Scientist: The target is Cytohesin 4, with this sequence: MDLCHPEPAELSSGETEELQRIKWHRKQLLEDIQKLKDEIADVFAQIDCFESAEESRMAQKEKELCIGRKKFNMDPAKGIQYFIEHKLLTPDVQDIARFLYKGEGLNKTAIGTYLGERDPINLQVLQAFVDCHEFANLNLVQALRVVKTKWESV

The starting minibinder is: SEMEQVEREDRDLAIIFSGVEQNWIKRYDAAIAAASGKKERRDLKREKAERLQALAQLVGEVGRARARKRARVRAQ

Co-folded model of the target and the binder:
């Protein structure tokens, strides 16, 4: 039932046909608008889902960092191994040194224990750790080369 | 403040380098105690002294560099 505007009984047949065409086109446009609104809502829902998944991934990463820091503070070698196994750290000397340099949540005595380990990689990490600091006037290579050479002969 | 941060970093470095030193002393003292001959024991004692001297030199150089940084920050 048409509830909007009763037309005068005197509309011509041509005017009635034109009014119906206009109503039909208006209906089509409204349907198109609703379809576009539905598509926009679907896109926003996909964005929200992606953002929620990213938040969950970041939360898991932070949890693993917390666990790894506790392991490091109890046994530095095992902590480093945990970080590498969980892709939070690469087994690269420079990456390990930068991680220790930032030192977030790491016990300073434990850092010293790690850097003082006998293995050759730990001496390389010590050199890289020192290099992370602003020590522009130091002859670190000469001093550490002596220490490295003698350390490796043990 | 920036000065407080620098001072915290300097204390942390002192703790870290003390840890390196203590771990090297522990390892060399254990090896010396386990040595079976006088020559081996003497060689280990010499090596220990040389490593600790090299570390002390490094720590001294780092300490002077950190003192210069503190002075720069204080002058700001």
């Amino acid at each position: 039932m048409d509830l909007c505007h009763p037309e005068p009984a005197e509309l011509s047949s041509g005017e009635t046909e034109e009014l119906q065409r206009i109503k039909w086109h208006r209906k089509q446009l409204l349907e198109d608008i609703q379809k576009l609104k539905d598509e926009i809502a679907d896109v926003f829902a996909q964005i929200d889902c992606f953002e929620s998944a990213e938040e969950s991934r970041m939360a898991q990463k932070e949890k693993e960092l917390c666990i790894g820091r506790k392991k490091f503070n109890m046994d530095p070698a095992k902590g480093i191994q945990y970080f590498i196994e969980h892709k939070l750290l690469t087994p690269d000397v420079q990456d390990i040194a930068r991680f220790l340099y930032k030192g977030e949540g790491l016990n300073k005595t434990a850092i010293g224990t790690y850097l003082g380990e006998r293995d050759p990689i730990n001496l390389q990490v010590l050199q890289a750790f020192v290099d992370c600091h602003e020590f522009a006037n130091l002859n670190l290579v000469q001093a550490l080369r002596v220490v490295k050479t003698k350390w490796e002969s043990v | 403040s920036e000065m407080e941060q620098v001072e915290r970093e300097d204390r942390d470095l002192a703790i870290i380098f003390s840890g390196v030193e203590q771990n090297w002393i522990k390892r060399y003292d254990a090896a010396i105690a386990a040595a079976s001959g006088k020559k081996e024991r003497r060689d280990l004692k010499r090596e220990k002294a040389e490593r600790l001297q090299a570390l002390a030199q490094l720590v001294g150089e780092v300490g002077r560099a950190r003192a210069r940084k503190r002075a720069r920050v204080r002058a700001q």

All structures and effects on binding here are predictions from computer-generated interfaces, not measurements.

The first design is N23I, in the binder's first helix, where N23 lies against target G116 and hydrogen-bonds to the backbone of T113 and G116. Would it be predicted to bind more weakly than the start, or more strongly?

Colleague: Probably neither; they are roughly equal, so the start stays. Isoleucine still meets target G116 but cannot make the side-chain hydrogen bonds. The binder shifts, and its F17 leaves target V130. Those hydrogen bonds appear dispensable here.

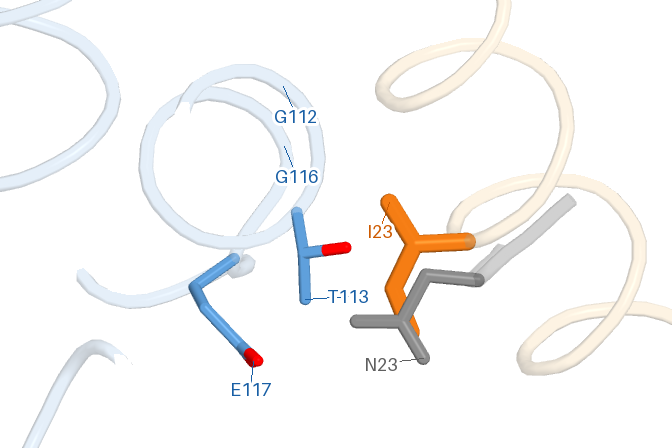
N23I near target G112, T113, G116 and E117, with the old side chain gray, the new one orange and target residues blue. The close-ups each come from a single predicted structure, whose polar contacts are dashed; a bond that most other predictions lack is treated as absent in the text.

Scientist: Y28W/L55F changes both helices. Binder Y28 rests on target W151, while L55, in the second helix, has no steady partner. Is the prediction a gain, a loss or a wash?

Colleague: A wash, and neither mutation is kept. W28 only grazes target R118, and F55 only brushes target L126 and L144. The binder moves, bringing its N23 against target T113. The larger rings seem to bury too little surface to help.

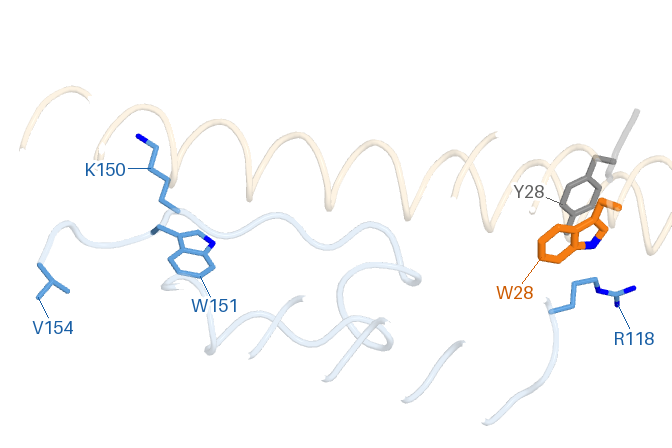
Y28W beside target R118, K150, W151 and V154.

Scientist: In V20R/E61Q, the first-helix valine sits against target G112, L115 and G116, and the second-helix glutamate against target L138. Is the modelled binding tighter or looser?

Colleague: Far looser, with no reliable placement of the binder, so both are dropped. A long, charged arginine plausibly cannot fit where valine lies so close to the target helix, though the pair doesn't separate the two mutations.

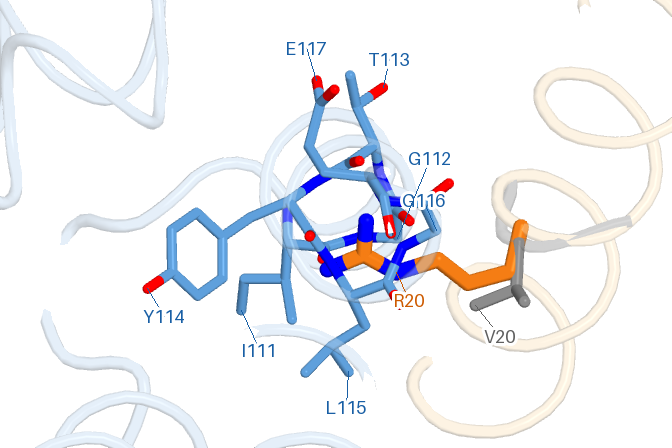
V20R laid onto the earlier design's pose, with target residues I111 through E117.

Scientist: E61M alone replaces that glutamate on target L138 with methionine. In which direction does it push predicted binding?

Colleague: Nowhere, so the start remains the best design so far. M61 finds no lasting partner, although binder F17 picks up target F129. Simply removing the negative charge here seems to offer little.

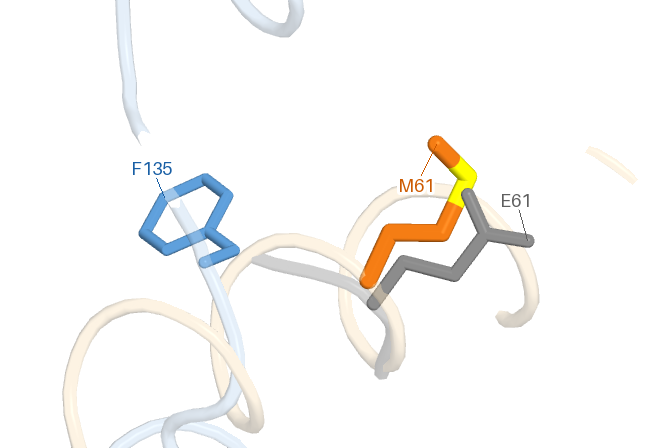
E61M near target F135, with the old binder laid onto the new pose.

Scientist: D12W/N23S changes the first helix, where D12 touches target K108 and N23 bonds to the target backbone at T113 and G116. Would you expect weaker or stronger binding?

Colleague: Weaker, most likely, and the pair is set aside. W12 still touches target K108, and S23 keeps the backbone hydrogen bonds, though the binder shifts. Losing an acid near a lysine might cost something, but the contacts don't clearly explain the drop or assign it to either mutation.

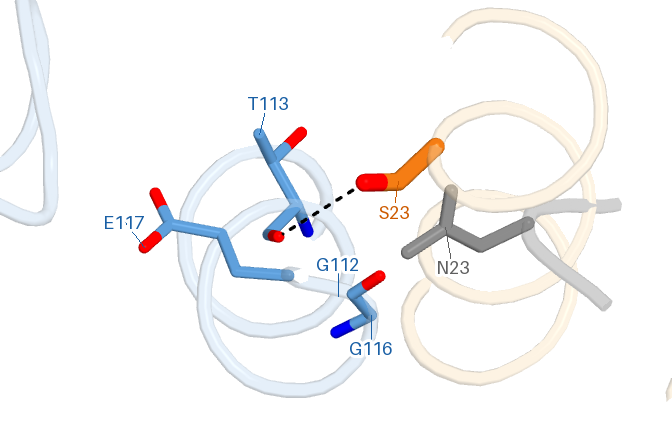
N23S beside target G112, T113, G116 and E117.

Scientist: D12A/R51H replaces the same aspartate on target K108, plus a second-helix arginine that skims target V147, K148 and W151. Quick check: gain, loss or wash?

Colleague: A large predicted loss, so neither is kept. The binder has no dependable bound position from which to read contacts. This design and the previous one both remove D12, which hints that its charge matters, but each carries a second mutation.

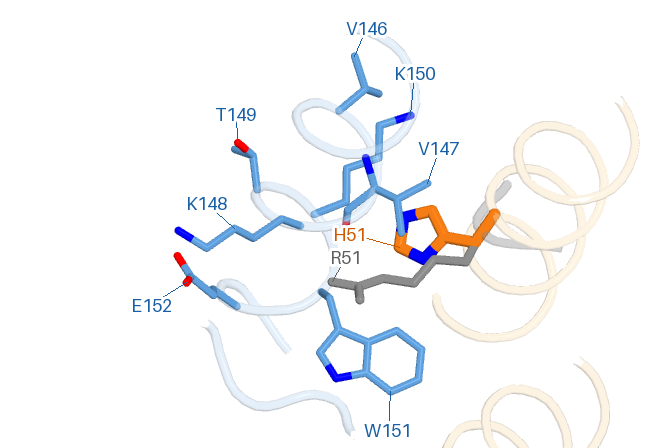
R51H with target residues V146 through E152.

Scientist: E61R reverses the charge of the second-helix glutamate that touches target L138. Relative to the start, is it tighter or looser?

Colleague: Tighter, by prediction, and it becomes the best design so far. R61 lies against target V130 and E134 and forms salt bridges with D131 and E134. The binder resettles: its F17 gains target F129, and its K69 and R72 reach target N137. Binder A65 and R66 leave target F135, and binder N23 loses its bond to target G116. Since methionine did nothing here, the likely benefit is a positive charge facing the target's acidic patch.

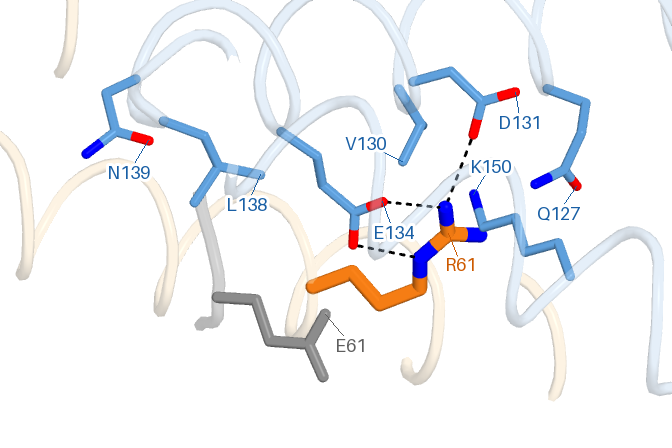
E61R among target residues including Q127, V130, D131 and E134.

Scientist: On top of E61R comes L13I/G19A, in the first helix. L13 contacts target F129 and H133, while G19 hardly reaches target G112. Which way does predicted binding move?

Colleague: Upward, and both mutations are carried forward. I13 keeps only target H133, while A19 settles against target T109 and G112. Binder N23 regains its bond to target G116, and binder R72 gains one to target N137. Alanine may fill a small gap and steady the helix better than glycine, but neither mutation can take the credit alone.

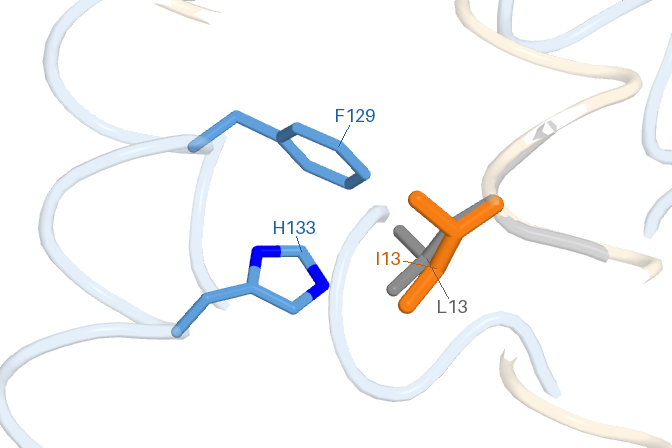
L13I beside target F129 and H133.

Scientist: R66M replaces a second-helix arginine that now only brushes target H133 and N137. Would it bind more weakly than the best design so far, or more strongly?

Colleague: Probably neither; the predictions are roughly equal, and R66 stays. Methionine just grazes target N137, and binder N23 loses its bond to target G116. Position 66 seems too peripheral for its charge to count for much.

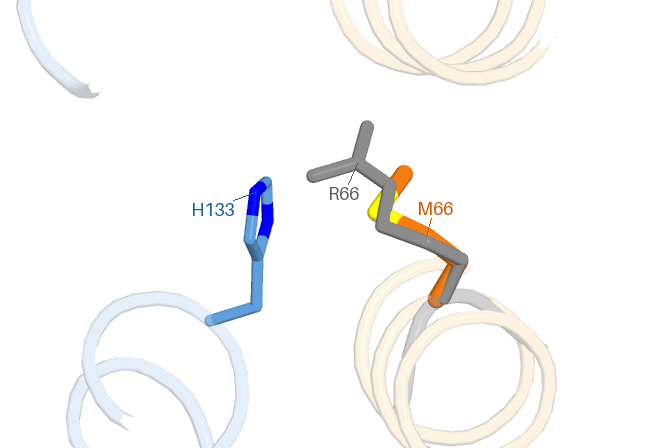
R66M near target H133.

Scientist: I15T puts a smaller, polar residue where the first-helix isoleucine leans on target K108. Gain, loss or wash?

Colleague: A predicted wash, so I15 remains. Threonine leans on the same target lysine, which suggests that a smaller branched side chain is enough for this contact.

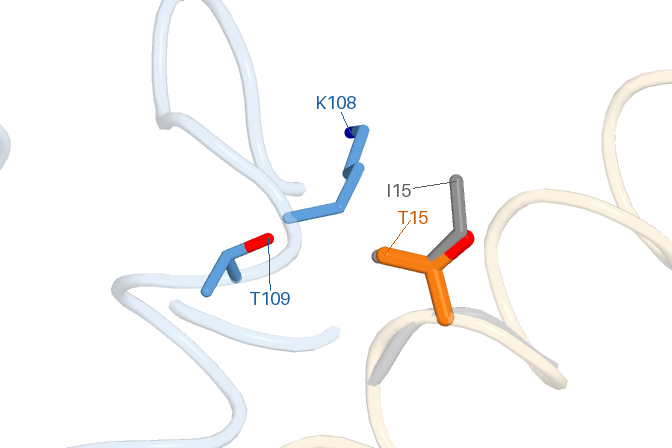
I15T beside target K108 and T109.

Scientist: V62Y enlarges a second-helix valine nestled against target V130 and H133. Is that a tighter or a looser binder than the best design so far?

Colleague: Far looser in the prediction, so valine stays. Y62 touches target H133 but not V130. Binder R61 also loses target V130, and binder F17 loses target F129. New contacts elsewhere, including a salt bridge from binder E47 to target R118, don't compensate. The ring is probably too large for this space and disturbs its neighbours' packing.

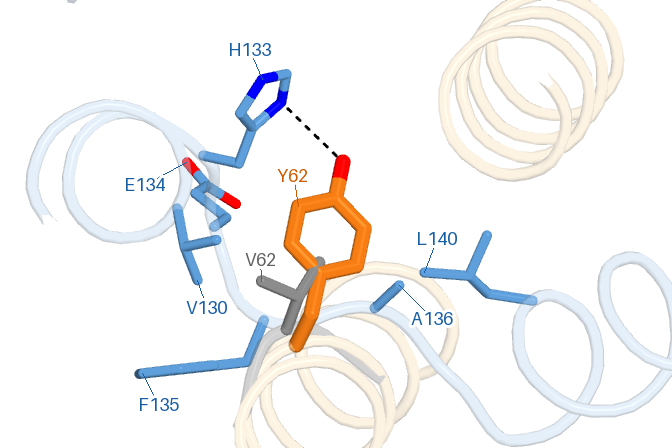
V62Y near target V130, H133, E134 and F135, with the old binder laid onto the new pose.

Scientist: I15T/I16R changes adjacent first-helix isoleucines. Both touch target K108, and I16 also contacts target I111 and F129. In which direction does the pair push binding?

Colleague: Sharply downward, as computed, with no trustworthy bound arrangement, and it is dropped. I15T alone was tolerated on this same design, which points to I16R. Arginine would presumably force a charge into a hydrophobic patch, next to the target's positive K108.

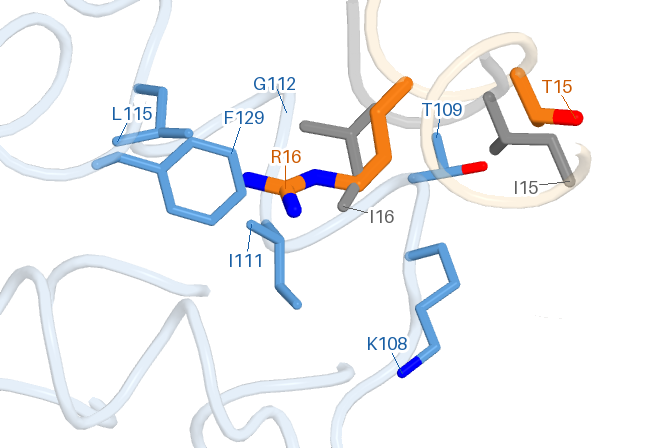
I15T/I16R laid onto the earlier design's pose, with target residues including K108, I111, L115 and F129.

Scientist: L58R replaces the second-helix leucine lying on target L126 and V130. Is binding expected to be weaker or stronger?

Colleague: Weaker, most likely, so leucine is retained. R58 hydrogen-bonds to target Q127 and keeps V130 but gives up L126. Binder R61 also slips off target V130, and binder R72 packs less against target N137. The new polar contact apparently doesn't repay the lost hydrophobic packing.

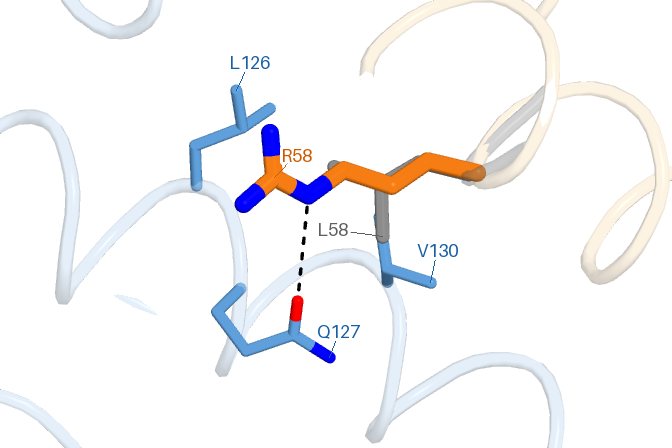
L58R beside target L126, Q127 and V130.

Scientist: A54L lengthens a second-helix alanine that has no consistent contact with the target. Quick check: gain, loss or wash?

Colleague: A predicted gain, and A54L joins the best design so far. Leucine reaches target L123. Nearby, binder W24 and R51 gain hydrogen bonds to the target backbone at E117 and R118, respectively, and binder E47 forms a salt bridge with R118, while binder R27 loses its contact there. The longer side chain probably spans a gap that alanine left open and helps seat the binder against this loop.

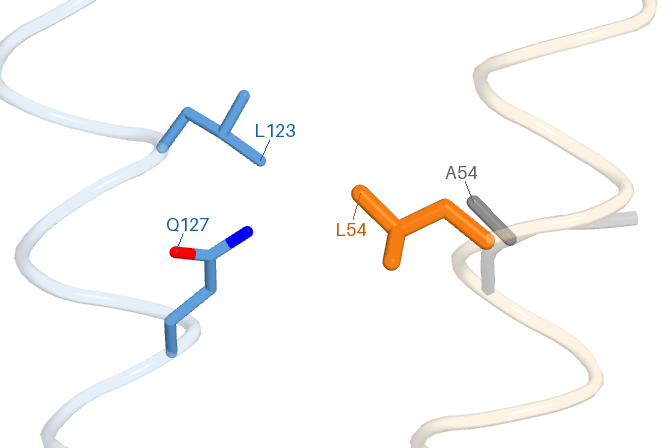
A54L beside target L123 and Q127.

Scientist: Now D12E/R51Y. Binder D12 touches target K108, and binder R51 rests on target L123 while bonding to the backbone of R118. Is the modelled binding tighter or looser?

Colleague: Neither; it about matches the best design so far, which stands. E12 keeps both the negative charge and the contact with target K108, while Y51 only skims target L123. Binder N23 and W24 lose hydrogen bonds to the target backbone, but binder R27 gains one to target G116 and touches R118, perhaps offsetting the losses.

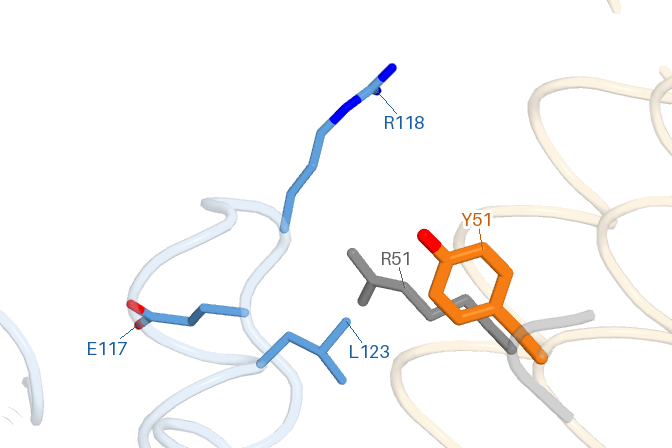
R51Y near target E117, R118 and L123.

Scientist: L54K swaps the binder leucine on target L123 for lysine. Where does that push predicted binding?

Colleague: Nowhere; it stays put, and leucine is kept. K54 lies against target Q127 instead. With leucine and lysine about equal, this position seems to reward a side chain long enough to reach the target, whether or not it is wholly hydrophobic.

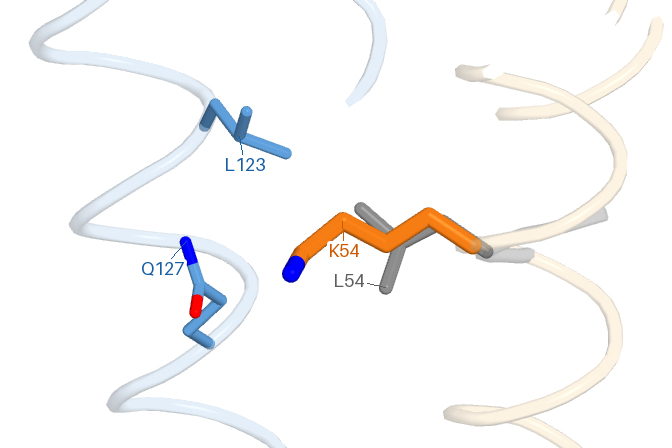
L54K beside target L123 and Q127.

Scientist: R27K changes the first-helix arginine that forms a salt bridge with target E117. Would you expect weaker binding, or stronger?

Colleague: Probably neither, so R27 stays. Lysine preserves the salt bridge and lies along target E117 and R118. It appears able to do the same job at this loop.

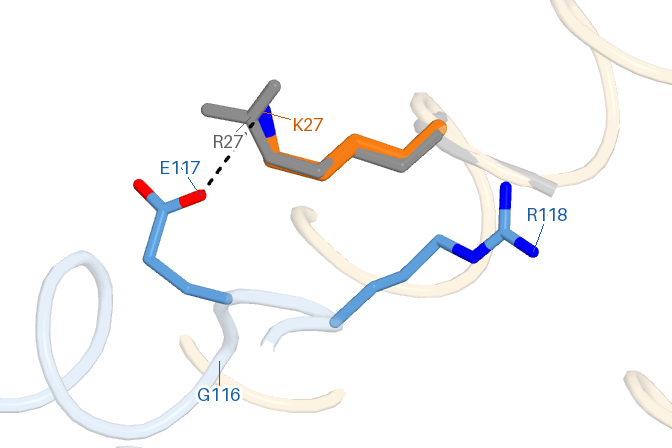
R27K near target G116, E117 and R118.

Scientist: R27Y puts an uncharged ring in place of that arginine paired with target E117. Gain, loss or wash?

Colleague: A wash in the prediction, and it isn't adopted. Y27 rests on target R118, with no salt bridge. Binder W24 and R51 lose their bonds to the target loop, R51 sits near the like charge of target R118, and binder L54 leaves target L123. The contacts don't explain why this costs so little, but the salt bridge at position 27 seems optional.

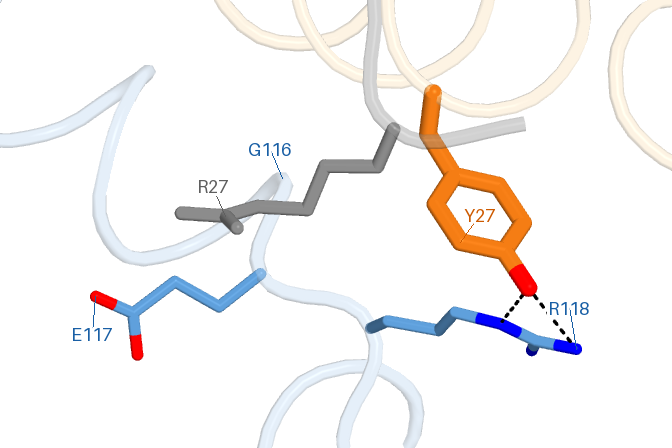
R27Y near target G116, E117 and R118.

Scientist: R51M/R72N replaces two second-helix arginines. R51 touches target L123 and bonds to the backbone of R118, while R72 hydrogen-bonds to target N137. Is it tighter or looser than the best design so far?

Colleague: Neither; predicted affinity is about the same, and the pair isn't kept. M51 scarcely reaches target L123, and N72 has no stable partner. Binder I13, N23 and W24 also lose contacts, while binder R27 gains them with target G116 and R118. The two arginines' hydrogen bonds look replaceable, possibly because the loop contacts can rearrange.

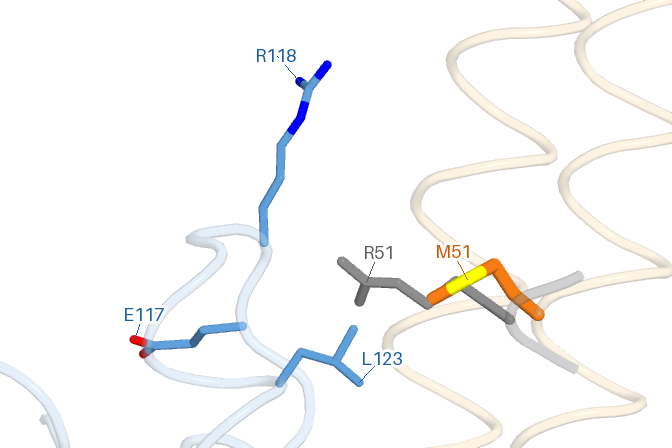
R51M near target E117, R118 and L123.

Scientist: Which design is best overall?

Colleague: The one carrying L13I/G19A/A54L/E61R, which is predicted to bind far better than the start and has a confidently modelled interface. Its sequence is: SEMEQVEREDRDIAIIFSAVEQNWIKRYDAAIAAASGKKERRDLKREKAERLQLLAQLVGRVGRARARKRARVRAQ

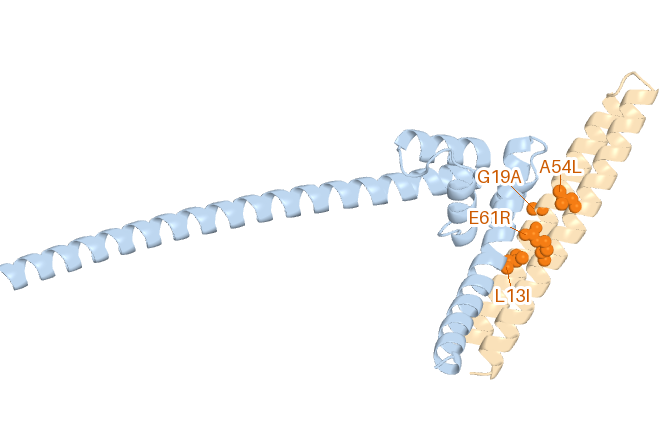
The whole final complex, with the target pale blue, the binder pale orange and the side chains that differ from the start as orange spheres.

Scientist: What does this target want from a binder?

Colleague: The predictions favor a closely fitted hydrophobic core shared by two helices. On the binder's first helix, I16 meets target I111 and F129, F17 meets target F129 and V130, V20 lies over target G112, L115 and G116, and W24 reaches target L123 and L126. F17 and W24 were never varied, so their roles rest on contacts alone. Binder I13 and A19 are favored as a pair. On the second helix, L58 and V62 cover the target's L126, V130 and H133 patch.

Beside that core, the predictions favor arginine at binder position 61, facing target D131 and E134, and a long side chain such as leucine or lysine at 54. Binder positions 15, 23, 27 and 66 tolerate the single substitutions tried. Keeping an acid at 12, near target K108, looks prudent, though that evidence comes only from paired mutations.

They argue against a bulky ring at binder position 62 and against arginine at 16, 58 and probably 20. Positive charge appears to pay where it faces the target's acidic patch, and to cost where it displaces snug hydrophobic packing.